# Antibody replacements against a bacterial DUF1232 domain-containing protein

The target is a bacterial DUF1232 domain-containing protein: MIFKKRRYPLPRFPHNVAREFKLYCEVLPDERVLEFIPEVSEVVAHFHELSEQHPLLDIERVDEIGRMCTELLQTYPNCKPAHKRMIVGAVRYFASTDDPMSETSFASGLDDDVRVLNHVAEELGRDDLYLEE

Starting antibody Fv, numbered sequentially along each chain: VH: EVQLQESGPSLVKPSQTLSLTCSVTGDSIDDGYWSWIRKFPGNKLEYMGYIRDKGRTRYHPSLKSRISITRDTSKNQHYLQLSSVTTEDTATYYCANGKFVYWGEGTLVTVSA VL: DIVLTQSPATLSVTPGDSVSLSCRASQSVLKVLHWYQQKSHESPRLLIKYANILVSGIPSRFSGSGSGTDFTLSINSVETEDFGMYFCQQLYWIFNTFGGGTKLEIK

Modelled complex:
């Protein structure tokens, strides 16, 4: 058995990002995944609107996350099923962090989104997509 | 079967607020996106904005200072308000679902003194 | 805003002709582009979604192609009921836009 050390493992505690990400993982028809592109755009725009009231929100980071989601979605038709489910999982995970409950929740939510996206990029062998932590 | 129907005044005076209602049957407006689109004389279509689940809205930047889209989920209706109208706001107004498969019949609103 | 330029503005044809309508985007919209038909006194009717997916209930003589910036709606053997306006719409960015339309009319 060959074990490869991961550069971007998912946190298990206290937030259990790995469990939540796995709940979002699903293989969808290619047609259905096209619907995520406008949804990503909507979530990014929503964060831009929220930035007026949330000074700790890193808008440059939100834009980077949105671009990476779109890049992953473009590759979806050519991926094997294991990769397809992870792309859906990562995009859904980002879409779920748009709740503006607190400054601390926003900051940690974007960090978790980056961790999920880098994890997926590593699984796909796409080190060209990694986001800085 | 999803059906949408616009209602409201067909004539509005300049500087007043245009107010329209979209009544939806066959689906819940608590889910998905619900949009307003208008068609000007000369066949130009403009996407105005939407309201989505949890009540979140998005408006075209050219309208953002004048537009409001709201909803009443108990009546399964969503509403368009456009303030400070001019004759340039004369158009046929449509509501549609977020996939644009279902459109209302449209209602012509004329802005005239 | 992403500008969609439709050409030609008017296309005059005889029923039975096959035609192609063009929509060009000012920047890439990937495949996130829809085509609509609108006849006089009717609401827009979605024909093609996501560049090339035929909507259920639309006749198979309609088809779409393209990605990025250049898109085509094709009608194989135009029927008299097909005359009217045709619009493209991009949904790539949240401030989606429509093209200016192509009028398909009888020669």

All structures and binding outcomes here are computed rather than measured.

## Heavy Arg56 to Asn and Arg58 to Lys

With these replacements, affinity is predicted to fall sharply. In CDR-H2, heavy Arg56 originally forms salt bridges with target Glu42 and Asp98, and heavy Arg58 with target Glu42 and Glu49. Asparagine lacks charge and lysine offers fewer hydrogen bonds, plausible handicaps on this acidic surface. The candidate has no reliable pose, and the starting antibody remains the working design.

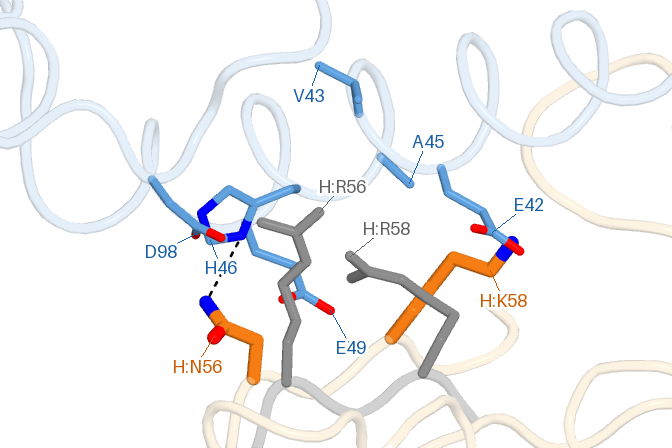
Heavy Arg56 to Asn and Arg58 to Lys near target Glu42, Glu49 and Asp98, with old side chains gray, new ones orange and target residues blue. Here and below, any dashes link polar atoms that lie close in one sampled model; a bond that most other predictions lack is treated as absent in the text.

## Heavy Arg56 to Lys; light Tyr50 to Pro

This candidate shows a large predicted loss in binding, with no dependable placement. Lysine keeps the charge at heavy 56, but proline removes the CDR-L2 ring lying against target Leu34 and Glu35 and may distort the loop. Either change could be responsible.

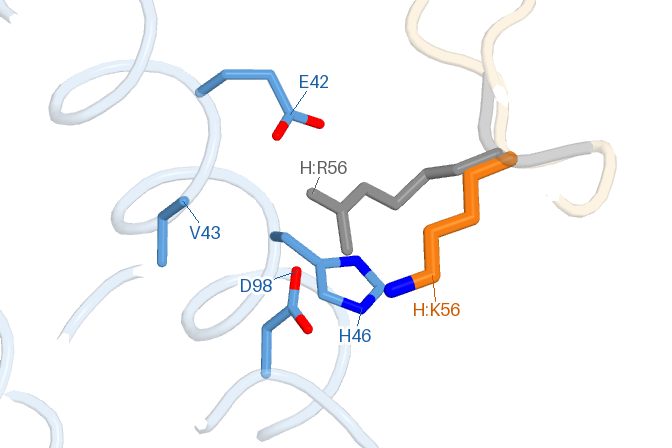
Heavy Arg56 to Lys, overlaid on the earlier pose near target Glu42, His46 and Asp98.

## Heavy Arg56 to Asn and Arg58 to Asn; light Tyr50 to Ile and Ile53 to Tyr

The predicted effect is much weaker binding. Two positive charges facing target glutamates disappear, while CDR-L2 exchanges the shapes that fit against target Glu31, Leu34 and Glu35. No trustworthy complex emerges to separate these effects.

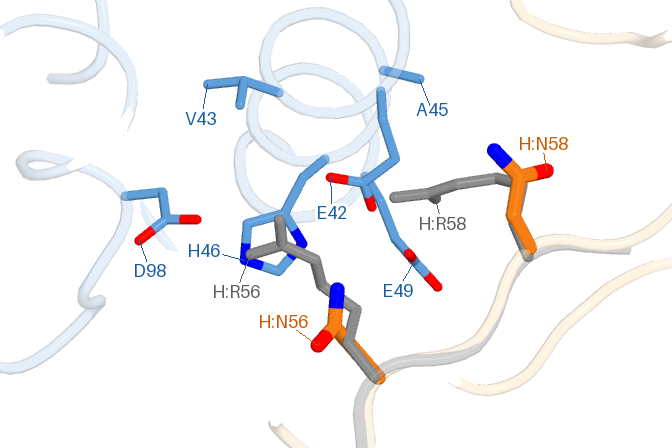
Heavy Arg56 and Arg58 to Asn, overlaid on the earlier pose near target Glu42 and Glu49.

## Heavy Tyr50 to Phe, Arg52 to His and Arg58 to Ile; light Tyr92 to Val

These replacements greatly weaken predicted affinity and leave the pose uncertain. All three original heavy residues bond to target Glu42, so losing a hydroxyl and two arginines probably deprives it of partners. In CDR-L3, valine also removes the ring resting on target Ile37.

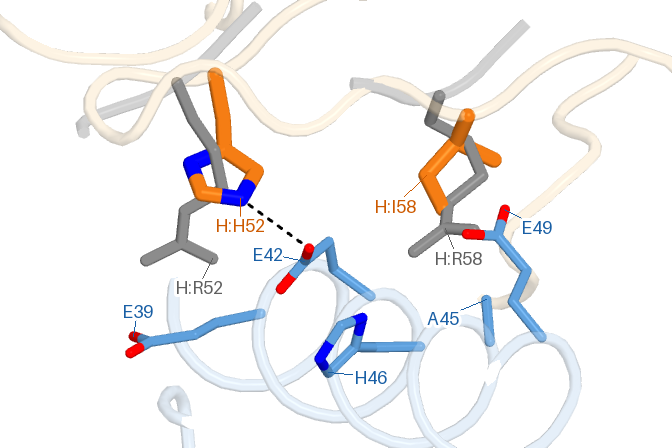
Heavy Arg52 to His and Arg58 to Ile near target Glu39, Glu42 and Glu49.

## Heavy Arg56 to Ser; light Leu30 to Lys

Affinity is expected to drop steeply, and the candidate's position is unresolved. Serine is too short and uncharged to reproduce the salt bridges of heavy Arg56. In CDR-L1, lysine puts a charge where leucine lies against target Gln74.

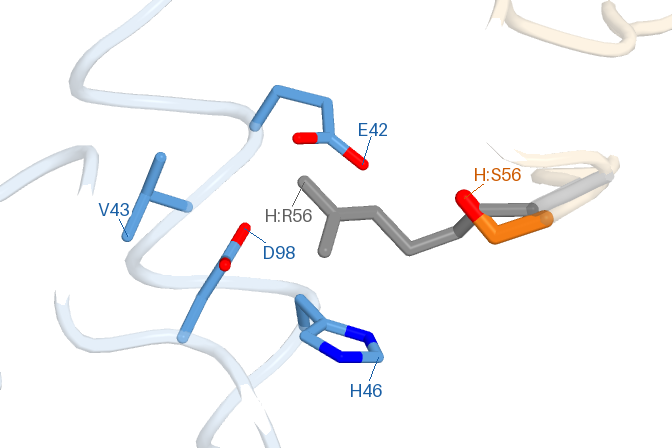
Heavy Arg56 to Ser, overlaid on the earlier pose near target Glu42, His46 and Asp98.

## Heavy Arg52 to Gln; light Tyr92 to Asp

Modelled binding falls far below that of the working design. Heavy Gln52 offers one hydrogen bond to target Glu42 in place of salt bridges to Glu39 and Glu42. Light Asp92 gives up target Ile37 and Ser41 and only grazes Arg67. The antibody shifts, and its new contacts, including heavy Lys64 with target Glu52, apparently cannot compensate.

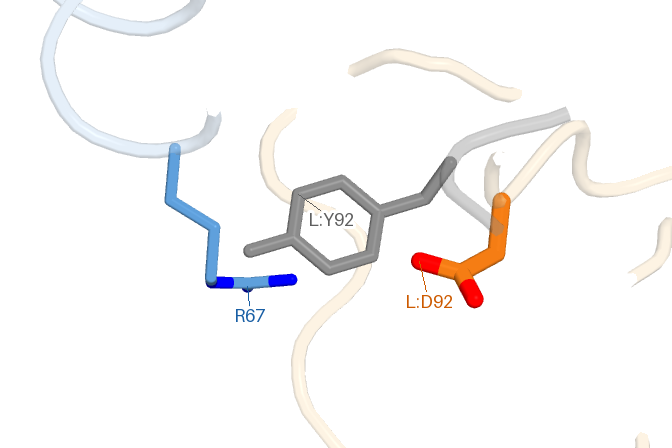
Light Tyr92 to Asp near target Arg67, with the old binder overlaid on the new pose.

## Heavy Arg58 to Tyr; light Trp93 to Arg

Binding is predicted to get weaker. Heavy Tyr58 loses both salt bridges and merely brushes target Glu49, while heavy Tyr33 and Arg52 lose their bonds to target Glu39. Light 93 hardly meets target Ser41 in either form, suggesting that the cost lies on the heavy side.

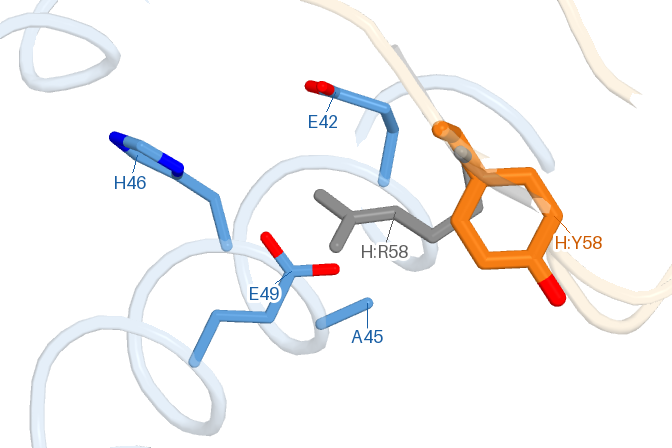
Heavy Arg58 to Tyr near target Glu42, Ala45 and Glu49.

## Heavy Tyr33 to Trp; light Phe95 to Pro

This pair improves predicted affinity. In CDR-H1, tryptophan trades a hydrogen bond to target Glu39 for packing against both Glu39 and Glu42, plausibly because its broad ring covers their carbon stems. Light 95 has no persistent contact before or after, though proline might reshape CDR-L3, where light Tyr92 now reaches target Thr70. Both replacements enter the working design.

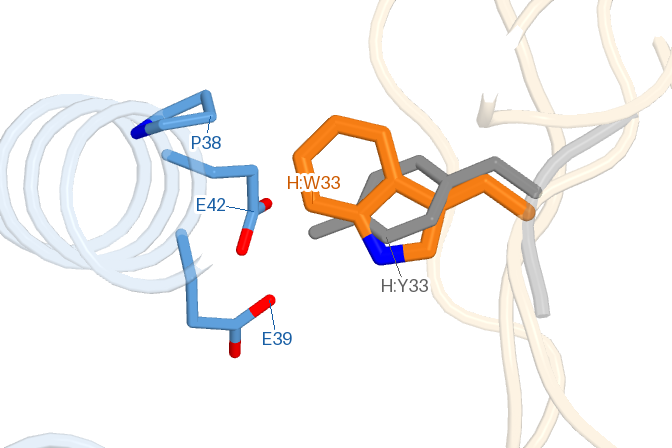
Heavy Tyr33 to Trp near target Pro38, Glu39 and Glu42.

## Heavy Arg56 to Asp and Lys99 to Ile; light Leu30 to Tyr and Ile94 to Val

Affinity is predicted to decrease greatly, and no credible pose results. Heavy Asp56 would be expected to repel target Glu42, and isoleucine removes the CDR-H3 salt bridge to target Glu35. The light replacements also alter side chains touching target Gln74, Ser41 and Ala45.

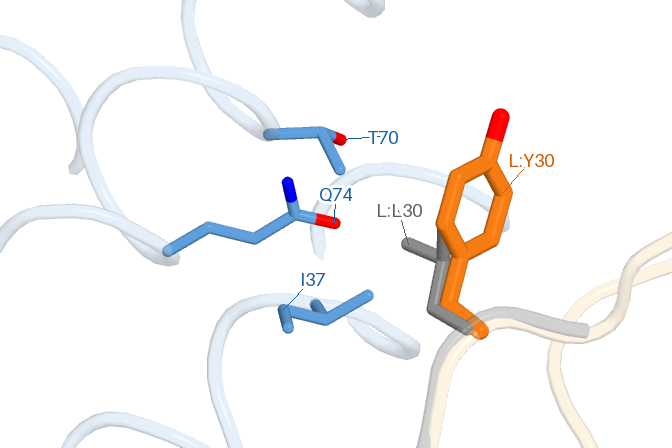
Light Leu30 to Tyr, overlaid on the earlier pose near target Ile37, Thr70 and Gln74.

## Heavy Gly55 to Asp, Arg58 to Tyr and Lys99 to Gly; light Tyr92 to Phe

The computed result is a large loss in binding, without a settled pose. The heavy chain gains an acid and sheds charges paired with target Glu35, Glu42 and Glu49, probably a poor match for this surface. Light Phe92 retains its ring and cannot be judged separately.

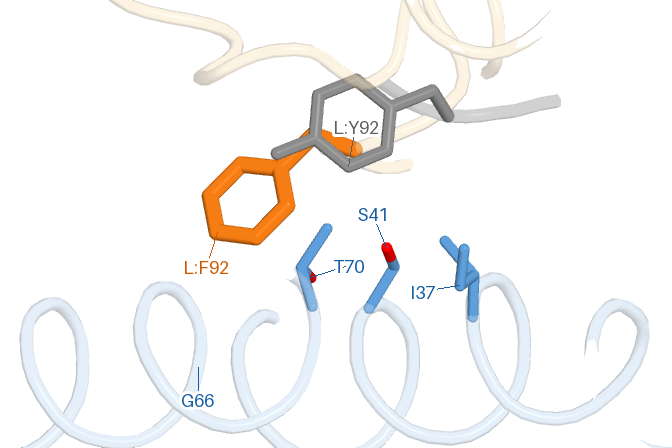
Light Tyr92 to Phe near target Ile37, Ser41 and Thr70.

## Light Lys49 to Arg and Tyr50 to Arg

Modelled binding is much weaker, and the complex cannot be placed with confidence. Framework position 49 keeps the charge that pairs with target Glu31, but position 50 loses its ring against target Leu34. Added positive charge apparently does not substitute for fit.

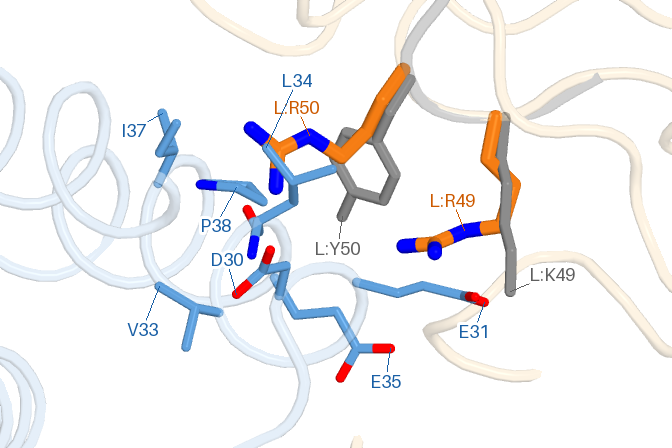
Light Lys49 and Tyr50 to Arg, overlaid on the earlier pose near target Glu31, Leu34 and Glu35.

## Heavy Gly98 to Leu; light Tyr92 to Phe, Trp93 to Arg and Asn96 to Trp

These replacements raise predicted affinity. Two previously idle positions now engage: heavy Leu98 in CDR-H3 meets target Pro38, and light Trp96 covers Pro38 and Ser41. Burying the nonpolar proline ring may explain the gain, although no replacement is isolated.

Light Phe92 keeps its backbone bond to target Ser41 and packs against Arg67 and Thr70, leaving Ile37. Light Arg93 makes only glancing contacts, and heavy Arg58 releases target Glu42. All four replacements join the working design.

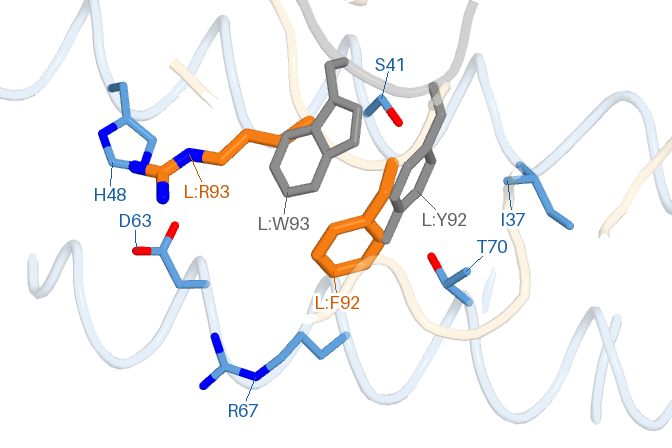
Light Tyr92 to Phe and Trp93 to Arg near target Ser41, Asp63, Arg67 and Thr70.

## Heavy Arg56 to Trp; light Phe92 to Leu

Affinity is expected to decrease. Heavy Trp56 only skims target Glu42, where arginine forms a salt bridge. Light Leu92 retains target Ser41 and Thr70 but loses Arg67, perhaps because it lacks a flat ring. Both losses may contribute.

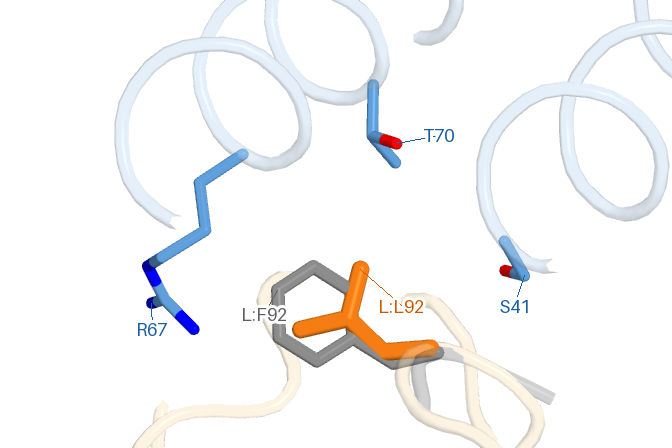
Light Phe92 to Leu near target Ser41, Arg67 and Thr70.

## Light Lys31 to Ser and Leu91 to Thr

Predicted binding is about level with the working design, which is retained. Light 91 bonds to target Ser41 through its backbone, so threonine serves too. Light Ser31 loses the backbone bond to target Gln74 at little apparent cost.

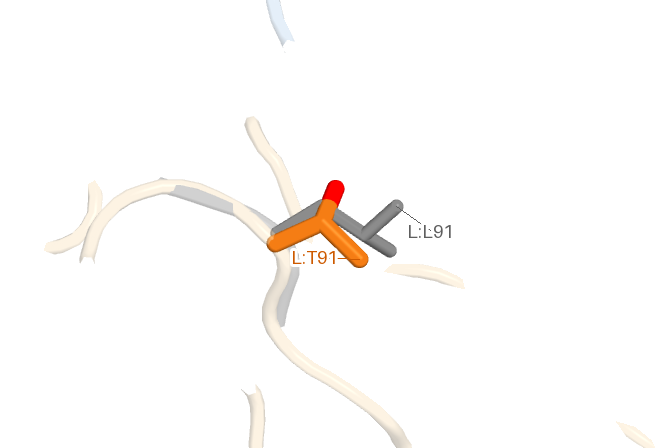
Light Leu91 to Thr, with no target residue close enough to draw.

## Light Val32 to Leu and Leu91 to His

The predicted effect is weaker binding. Light Leu32 extends from target Ile37 to Thr70 and Gln74, and light His91 exchanges the Ser41 bond for contact with target Pro38. Meanwhile, light Tyr50 loses target Leu34 and light Lys31 loses Gln74. The added bulk may displace these neighbors.

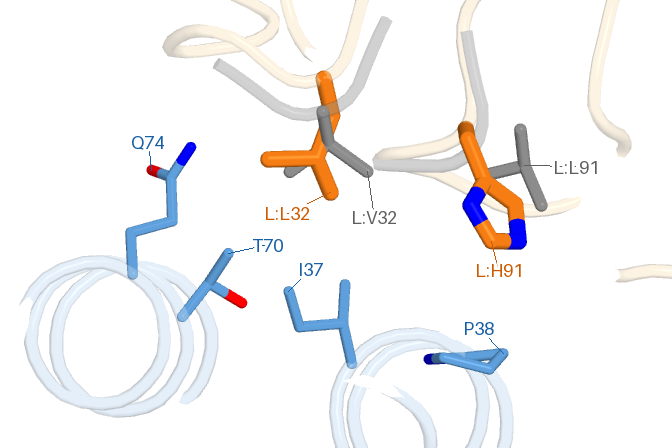
Light Val32 to Leu and Leu91 to His near target Ile37, Pro38, Thr70 and Gln74.

## Heavy Arg58 to Tyr; light Leu91 to Ile

This pair leaves predicted affinity about as it is and is not adopted. Light Ile91 preserves the backbone bond to target Ser41, while heavy Tyr58 abandons target Ala45 and Glu49. Arginine may matter less here now that it no longer bridges to Glu42. Light Arg93 gains contact with target Asp63 but approaches the like-charged Arg67.

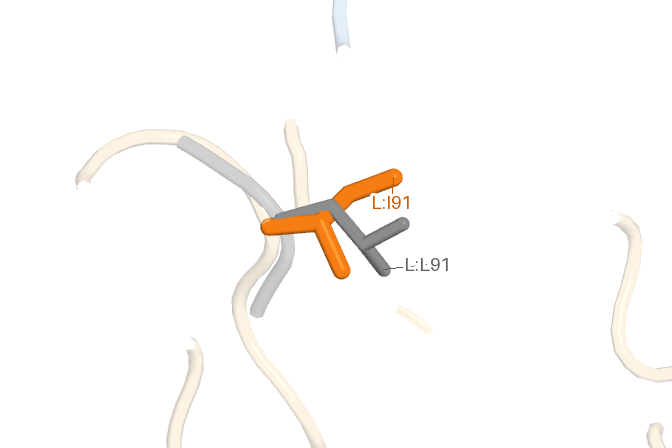
Light Leu91 to Ile, with no target residue within drawing range.

## Heavy Trp33 to Tyr and Arg58 to Tyr; light Lys31 to Arg and Trp96 to Asn

Affinity is predicted to fall a long way. Heavy Tyr33 keeps only target Glu39, losing Pro38 and Glu42, and light Asn96 leaves target Pro38 and Ser41. Light Arg31 adds packing against target Gln74. Heavy Tyr58 again makes no lasting contact but was tolerated in the previous candidate, so the missing tryptophans are the likelier cause.

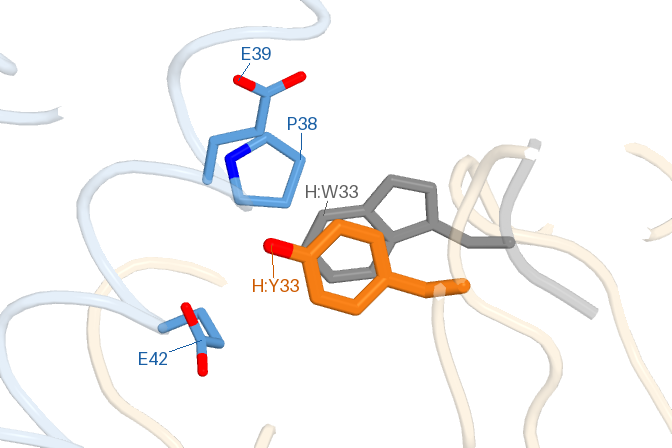
Heavy Trp33 to Tyr near target Pro38, Glu39 and Glu42.

## What the predictions favor

The best design carries heavy Trp33 and Leu98 with light Phe92, Arg93, Pro95 and Trp96. It has a confidently modelled interface and far better predicted binding than the starting antibody.

Final sequence: VH: EVQLQESGPSLVKPSQTLSLTCSVTGDSIDDGWWSWIRKFPGNKLEYMGYIRDKGRTRYHPSLKSRISITRDTSKNQHYLQLSSVTTEDTATYYCANLKFVYWGEGTLVTVSA VL: DIVLTQSPATLSVTPGDSVSLSCRASQSVLKVLHWYQQKSHESPRLLIKYANILVSGIPSRFSGSGSGTDFTLSINSVETEDFGMYFCQQLFRIPWTFGGGTKLEIK

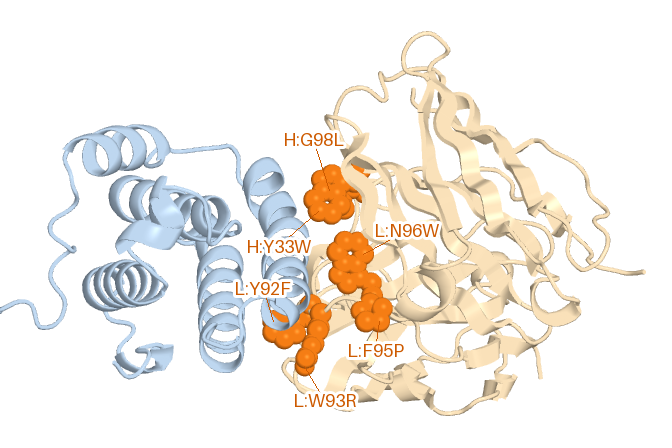
The final complex, with the target pale blue, the binder pale orange and side chains that differ from the start as orange spheres.

The predictions favor positive and hydrogen-bonding partners for the target's helical glutamates. Heavy Arg52, Arg56 and Tyr50 converge on target Glu42, Arg52 also reaches Glu39, and heavy Lys99 pairs with target Glu35.

They also favor large nonpolar side chains around target Pro38, supplied by heavy Trp33, heavy Leu98 and light Trp96. Aromatic rings suit light 50, against target Leu34 and Ile37, and light 92, against target Arg67 and Thr70. Light 91 bonds through its backbone and accepts leucine, isoleucine or threonine, while light 31 and, in the final setting, heavy 58 appear tolerant.

Although tested only in combinations, the changes to avoid are removing the charges around target Glu42, adding acids nearby, giving up the interface rings, and enlarging light 32 and 91 together.